Client: My target is the HalOD1 output domain-containing protein from Halorubellus: MFHYTDEEKGWTVDAVDEPSSLTVGTEWRKVPSMAVIETVAVATDRSQLELPPLQASIEVDALDDLLTGPSVSVIYVSFRYAGTTVTIGSDRSLVVDVQ
The starting antibody Fv is: VH: EVQLQESGPSLVKPSQTLSLTCSVTGDSDTEHELSWIRKFPGNKLEYMGYIDRFGDINYHPSLKSRISITRDTSKNQYYLQLNSVTTEDTATYYCARNHGLYWGQGTSVTVSS VL: DIVLTQSPATLSVTPGDSVSLSCRASQSVYRVLHWYQQKSHESPRLLIKYARFLLSGIPSRFSGSGSGTDFTLSINSVETEDFGMYFCQQEWKSPETFGGGTKLEIK
How does it sit on the target?

Consultant: Every structure and outcome here is a computed prediction, not a measurement. Numbering runs sequentially along each chain.

The heavy chain covers a target strand and its neighbors. Heavy Phe54 lies against target Gly25 and Thr26, while heavy Glu33, Asp52, Arg53 and His99 surround target Glu27. Target Arg29 is held by heavy Tyr47 and Tyr50 and light Glu91 and Glu96. The light chain also wraps target Lys30, pairs its Arg31 and Arg52 with Asp65 in a target helix, and rests its Phe53 on target Thr68, Gly69 and Pro70.

Client: With that as the parent, what does heavy D52K/light Y50I do?

Consultant: It ranks worse. Heavy Asp52 sits near the like charge of target Glu27, so lysine looks complementary. But light Tyr50 touches target Trp28 and Thr68 and hydrogen-bonds to the Lys30 backbone, and isoleucine has neither ring nor hydroxyl. The candidate has no reliable pose to show which replacement matters.

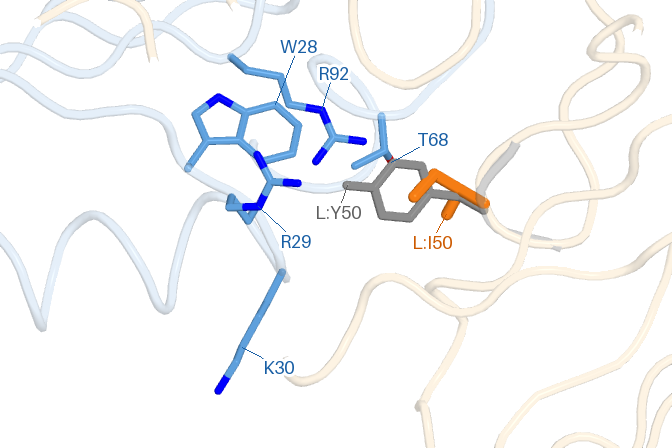
Light Y50I, with the old side chain gray, the new one orange, and target residues including Trp28, Lys30 and Thr68 blue. Dashes in these pictures mark polar contacts in a single prediction; only those that persist from model to model count as bonds in the text.

Client: What about heavy D52H/R53H?

Consultant: Predicted affinity falls. Heavy Arg53 forms a salt bridge with target Asp91, which a shorter, mostly neutral histidine would struggle to keep. That is only an inference, since neither histidine can be placed with confidence.

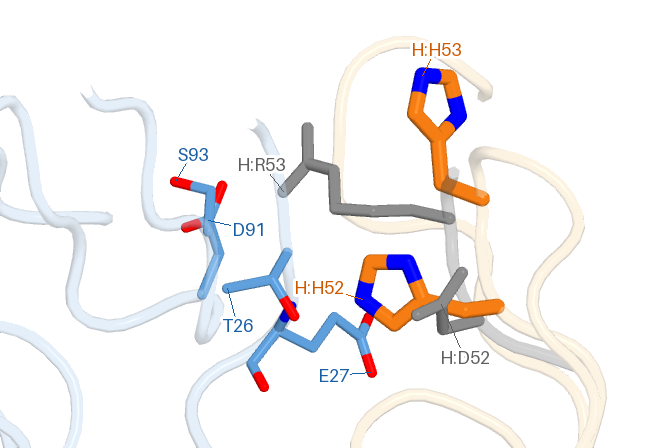
Heavy D52H/R53H beside target Glu27, Asp91 and Ser93.

Client: And heavy F54S/H99R?

Consultant: The pair is expected to hurt. Serine removes the ring covering target Gly25 and Thr26. Heavy His99 hydrogen-bonds to target Glu27 but also touches target Arg92, so an arginine there might meet repulsion. The new contacts are uncertain.

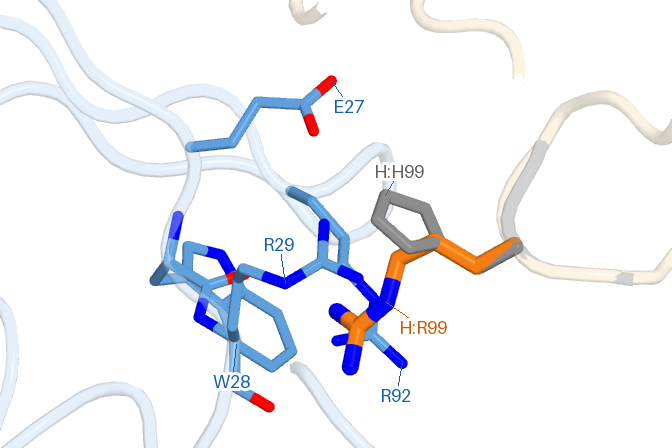
Heavy H99R among target Glu27, Arg29 and Arg92.

Client: How does heavy D52K/light Y50R fare?

Consultant: Predicted binding is weaker, and no dependable pose emerges. Arginine in place of light Tyr50 would bring positive charge near target Lys30, plausibly a poor match. Both candidates with heavy Lys52 also lose this tyrosine, so the lysine's own effect is unknown.

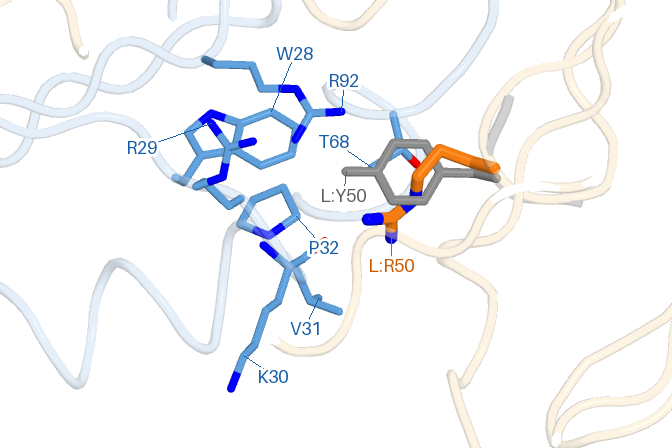
Light Y50R near target Trp28, Lys30, Thr68 and Arg92.

Client: What happens with heavy D52R/F54T?

Consultant: Predicted affinity decreases. Arginine could in principle pair with target Glu27, but the pose is too uncertain to show it. Threonine offers the target strand less surface than phenylalanine does, which may contribute.

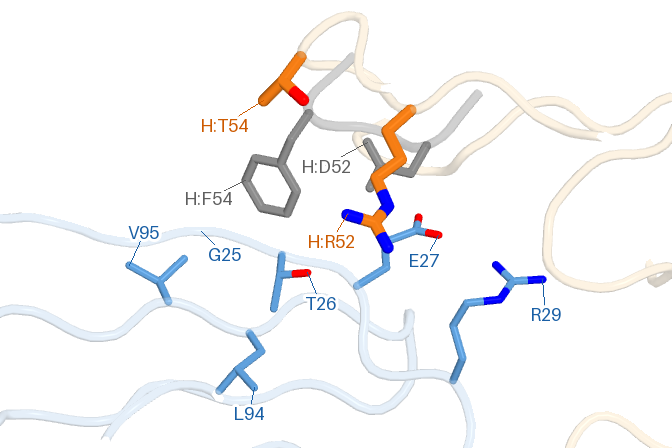
Heavy D52R/F54T alongside target Gly25, Thr26 and Glu27.

Client: And light F53M/W92F?

Consultant: This candidate ranks worse. Light Phe53 covers target Thr68 through Pro70, and light Trp92 leans on target Lys30 and Met34. Both replacements stay hydrophobic, so shape or size may matter at one site or both, though their placement is unresolved.

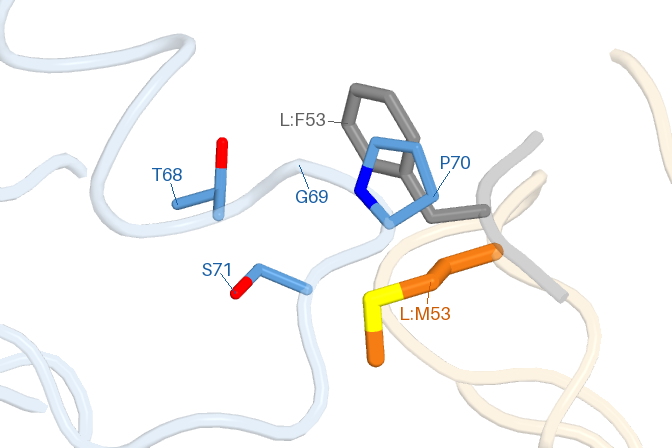
Light F53M by target Thr68, Gly69 and Pro70.

Client: What does heavy R53W/light R31K give?

Consultant: Weaker predicted binding. Tryptophan cannot reproduce heavy Arg53's salt bridge to target Asp91. Lysine keeps light Arg31's charge but lacks its forked tip, perhaps useful for engaging target Asp65 and Thr68 together. Without a trustworthy pose, both explanations remain tentative.

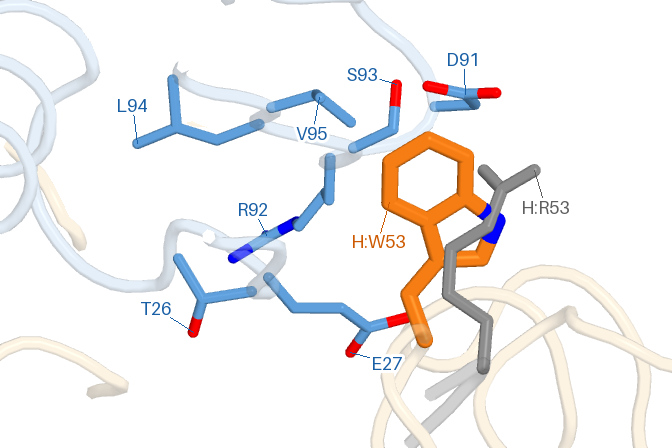
Heavy R53W near target Glu27, Asp91 and Ser93.

Client: How about light Y50E/W92M?

Consultant: Predicted affinity falls. The parent flanks target Lys30 with these two aromatic residues, and both become flexible chains. Losing their broad surfaces may outweigh any attraction between glutamate and that lysine, but the new arrangement is unclear.

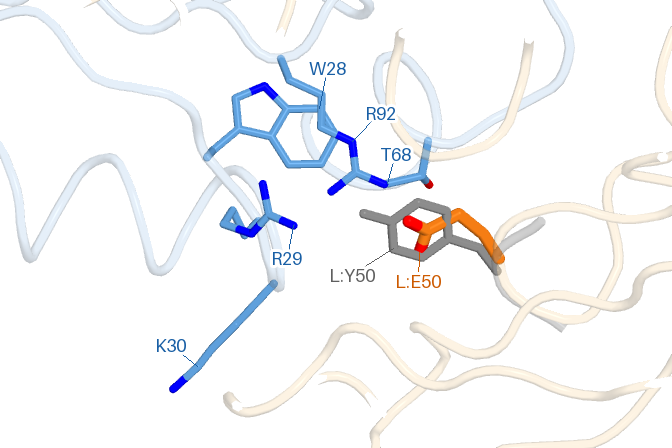
Light Y50E with target Trp28, Lys30 and Thr68.

Client: And heavy R53N/light F53S?

Consultant: It ranks worse, so the starting design remains the parent. Asparagine gives up the charge facing target Asp91, and serine gives up the ring over target Gly69 and Pro70. Either could be costly, and neither new side chain is reliably positioned.

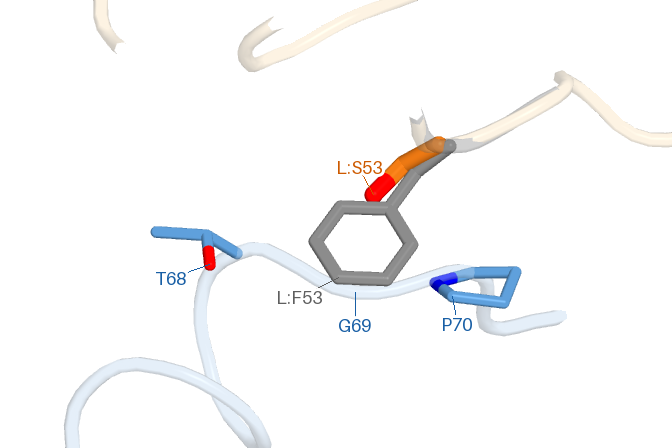
Light F53S beside target Thr68, Gly69 and Pro70.

Client: What about light Y30D/F53W?

Consultant: It ranks far better and becomes the parent. Light Trp53 keeps phenylalanine's contacts with target Thr68, Gly69 and Pro70 and adds a hydrogen bond to Thr68. A broad ring plausibly suits the exposed surface of glycine and proline. Light Asp30 only grazes target Val31, where tyrosine had no lasting contact. The tryptophan offers the more visible explanation, but the two replacements are not separated.

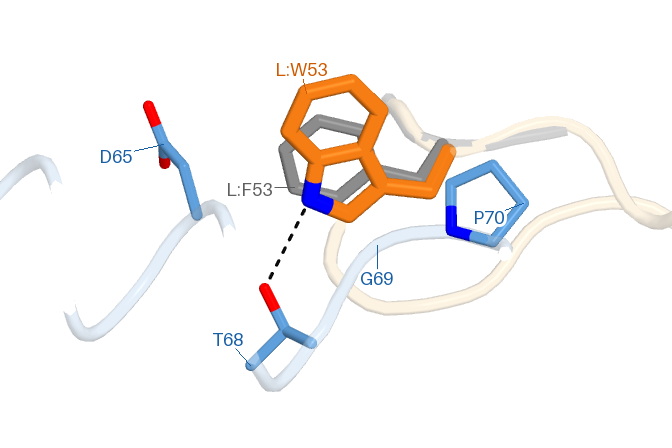
Light F53W with target Asp65, Thr68, Gly69 and Pro70.

Client: How does heavy H99F/light K93S compare with that parent?

Consultant: Predicted affinity rises, and both replacements carry forward. In the parent, heavy His99 rests only against target Arg92, whereas phenylalanine reaches target Glu27 and Arg29 too, perhaps fitting against the carbon portions of these charged side chains. Heavy Arg53 also gains a salt bridge to target Glu27. Light position 93 makes no consistent contact either way, though an indirect contribution is possible.

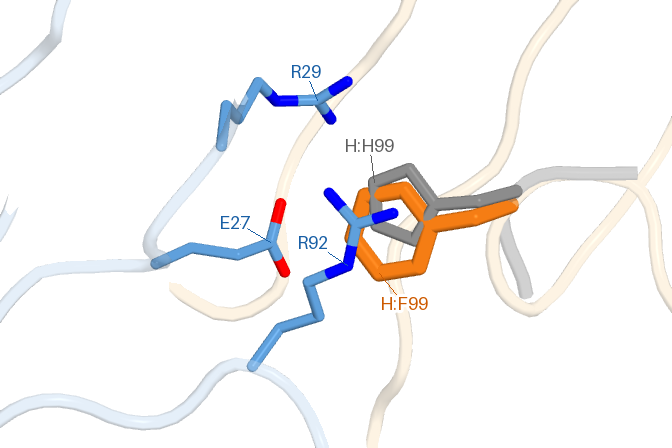
Heavy H99F among target Glu27, Arg29 and Arg92.

Client: What does heavy E33K/R53Y do?

Consultant: Predicted binding is far weaker, with no credible pose. Heavy Arg53 in the parent forms salt bridges with target Glu27 and Asp91, which tyrosine cannot make. Heavy Glu33 only brushes target Glu27 and Arg29, though a lysine there might repel the latter. Losing the bridges is a plausible cause, but is not isolated.

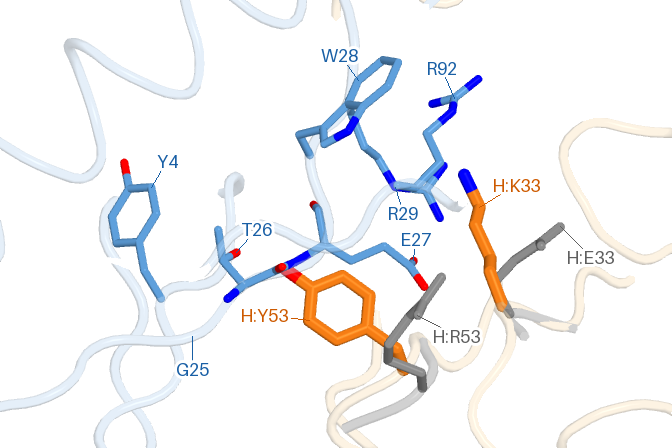
Heavy E33K/R53Y near target Glu27, Arg29 and Arg92.

Client: And heavy D52N/I57T?

Consultant: The pair is expected to help, and this candidate becomes the parent. Heavy Asp52 presses its negative charge against target Glu27, while the similarly sized, neutral asparagine just skims it. Relief of repulsion is a reasonable reading. Heavy position 57 has no persistent target contact before or after, so contacts cannot explain any share it has.

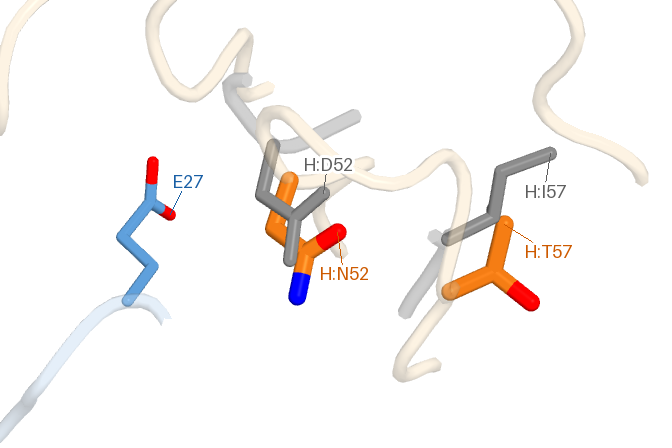
Heavy D52N/I57T with target Glu27.

Client: What happens with heavy N52D/light R31H?

Consultant: Predicted affinity decreases. Aspartate restores the like-charge contact with target Glu27, and light His31 loses arginine's salt bridge to target Asp65. Light Glu91 also loses its hydrogen bond to the target Lys30 backbone, although heavy Arg53 gains contact with target Ser93. This fits the repulsion idea without proving it, since the lost bridge could also account for the decline.

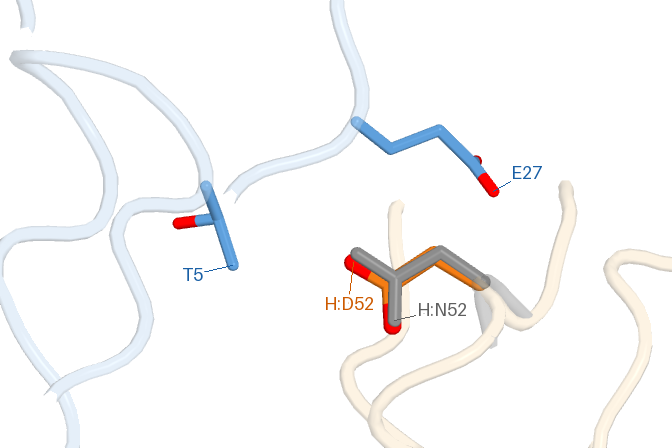
Heavy N52D with target Thr5 and Glu27.

Client: How does heavy Y50E/light R52H fare?

Consultant: It ranks far worse. Heavy Glu50 trades tyrosine's packing against target Arg29 for a salt bridge and touches target Trp11, but it also approaches the negative target Glu27. Light His52 loses arginine's bridge to target Asp65. Hydrogen bonds from light Tyr50 to target Arg92 and from light Glu91 to the target Lys30 backbone disappear, while heavy His32 picks up contact with target Asp91. The gains apparently cannot offset the losses.

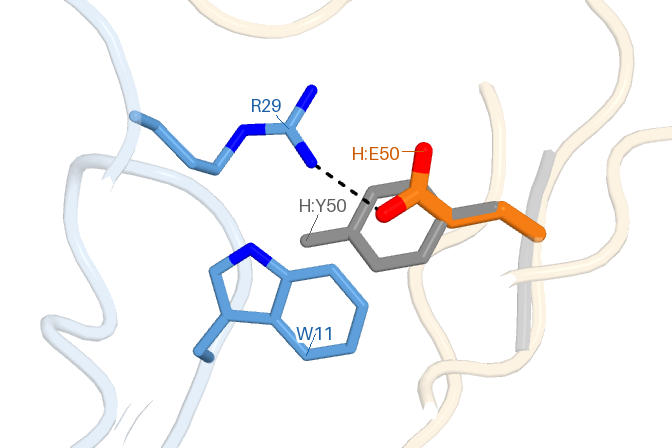
Heavy Y50E beside target Trp11 and Arg29.

Client: Which design is best overall?

Consultant: The one carrying heavy D52N/I57T/H99F and light Y30D/F53W/K93S. It ranks far better than the start and has a confidently predicted interface.
Its sequence is: VH: EVQLQESGPSLVKPSQTLSLTCSVTGDSDTEHELSWIRKFPGNKLEYMGYINRFGDTNYHPSLKSRISITRDTSKNQYYLQLNSVTTEDTATYYCARNFGLYWGQGTSVTVSS VL: DIVLTQSPATLSVTPGDSVSLSCRASQSVDRVLHWYQQKSHESPRLLIKYARWLLSGIPSRFSGSGSGTDFTLSINSVETEDFGMYFCQQEWSSPETFGGGTKLEIK

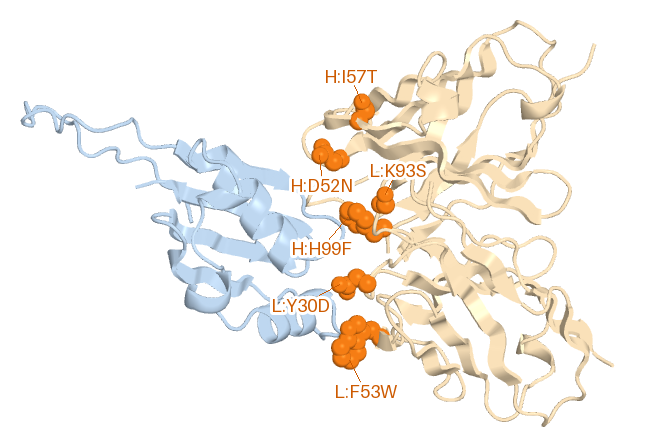
The whole final complex, with the target pale blue, the binder pale orange, and side chains that differ from the start as orange spheres.

Client: So what does this target want from a binder?

Consultant: The predictions favor matched charges set among aromatic rings, though paired replacements leave each position's share uncertain. Arginine suits heavy 53, facing target Glu27 and Asp91, and light 31 and 52, facing target Asp65. Light Glu91 and Glu96, never varied, pair with target Arg92 and Arg29 respectively. At heavy 52, beside target Glu27, a small neutral amide is favored.

For packing, the predictions favor tryptophan at light 53 over target Thr68 through Pro70, and phenylalanine at heavy 99 among target Glu27, Arg29 and Arg92. They also favor keeping heavy Phe54 on the target strand, heavy Tyr50 on target Arg29, and light Tyr50 and Trp92 around target Lys30.

They disfavor candidates that shrink or remove those rings, give up those arginines, or add negative charge beside target Glu27. Simply making heavy 52 positive brings no predicted gain in the combinations tried.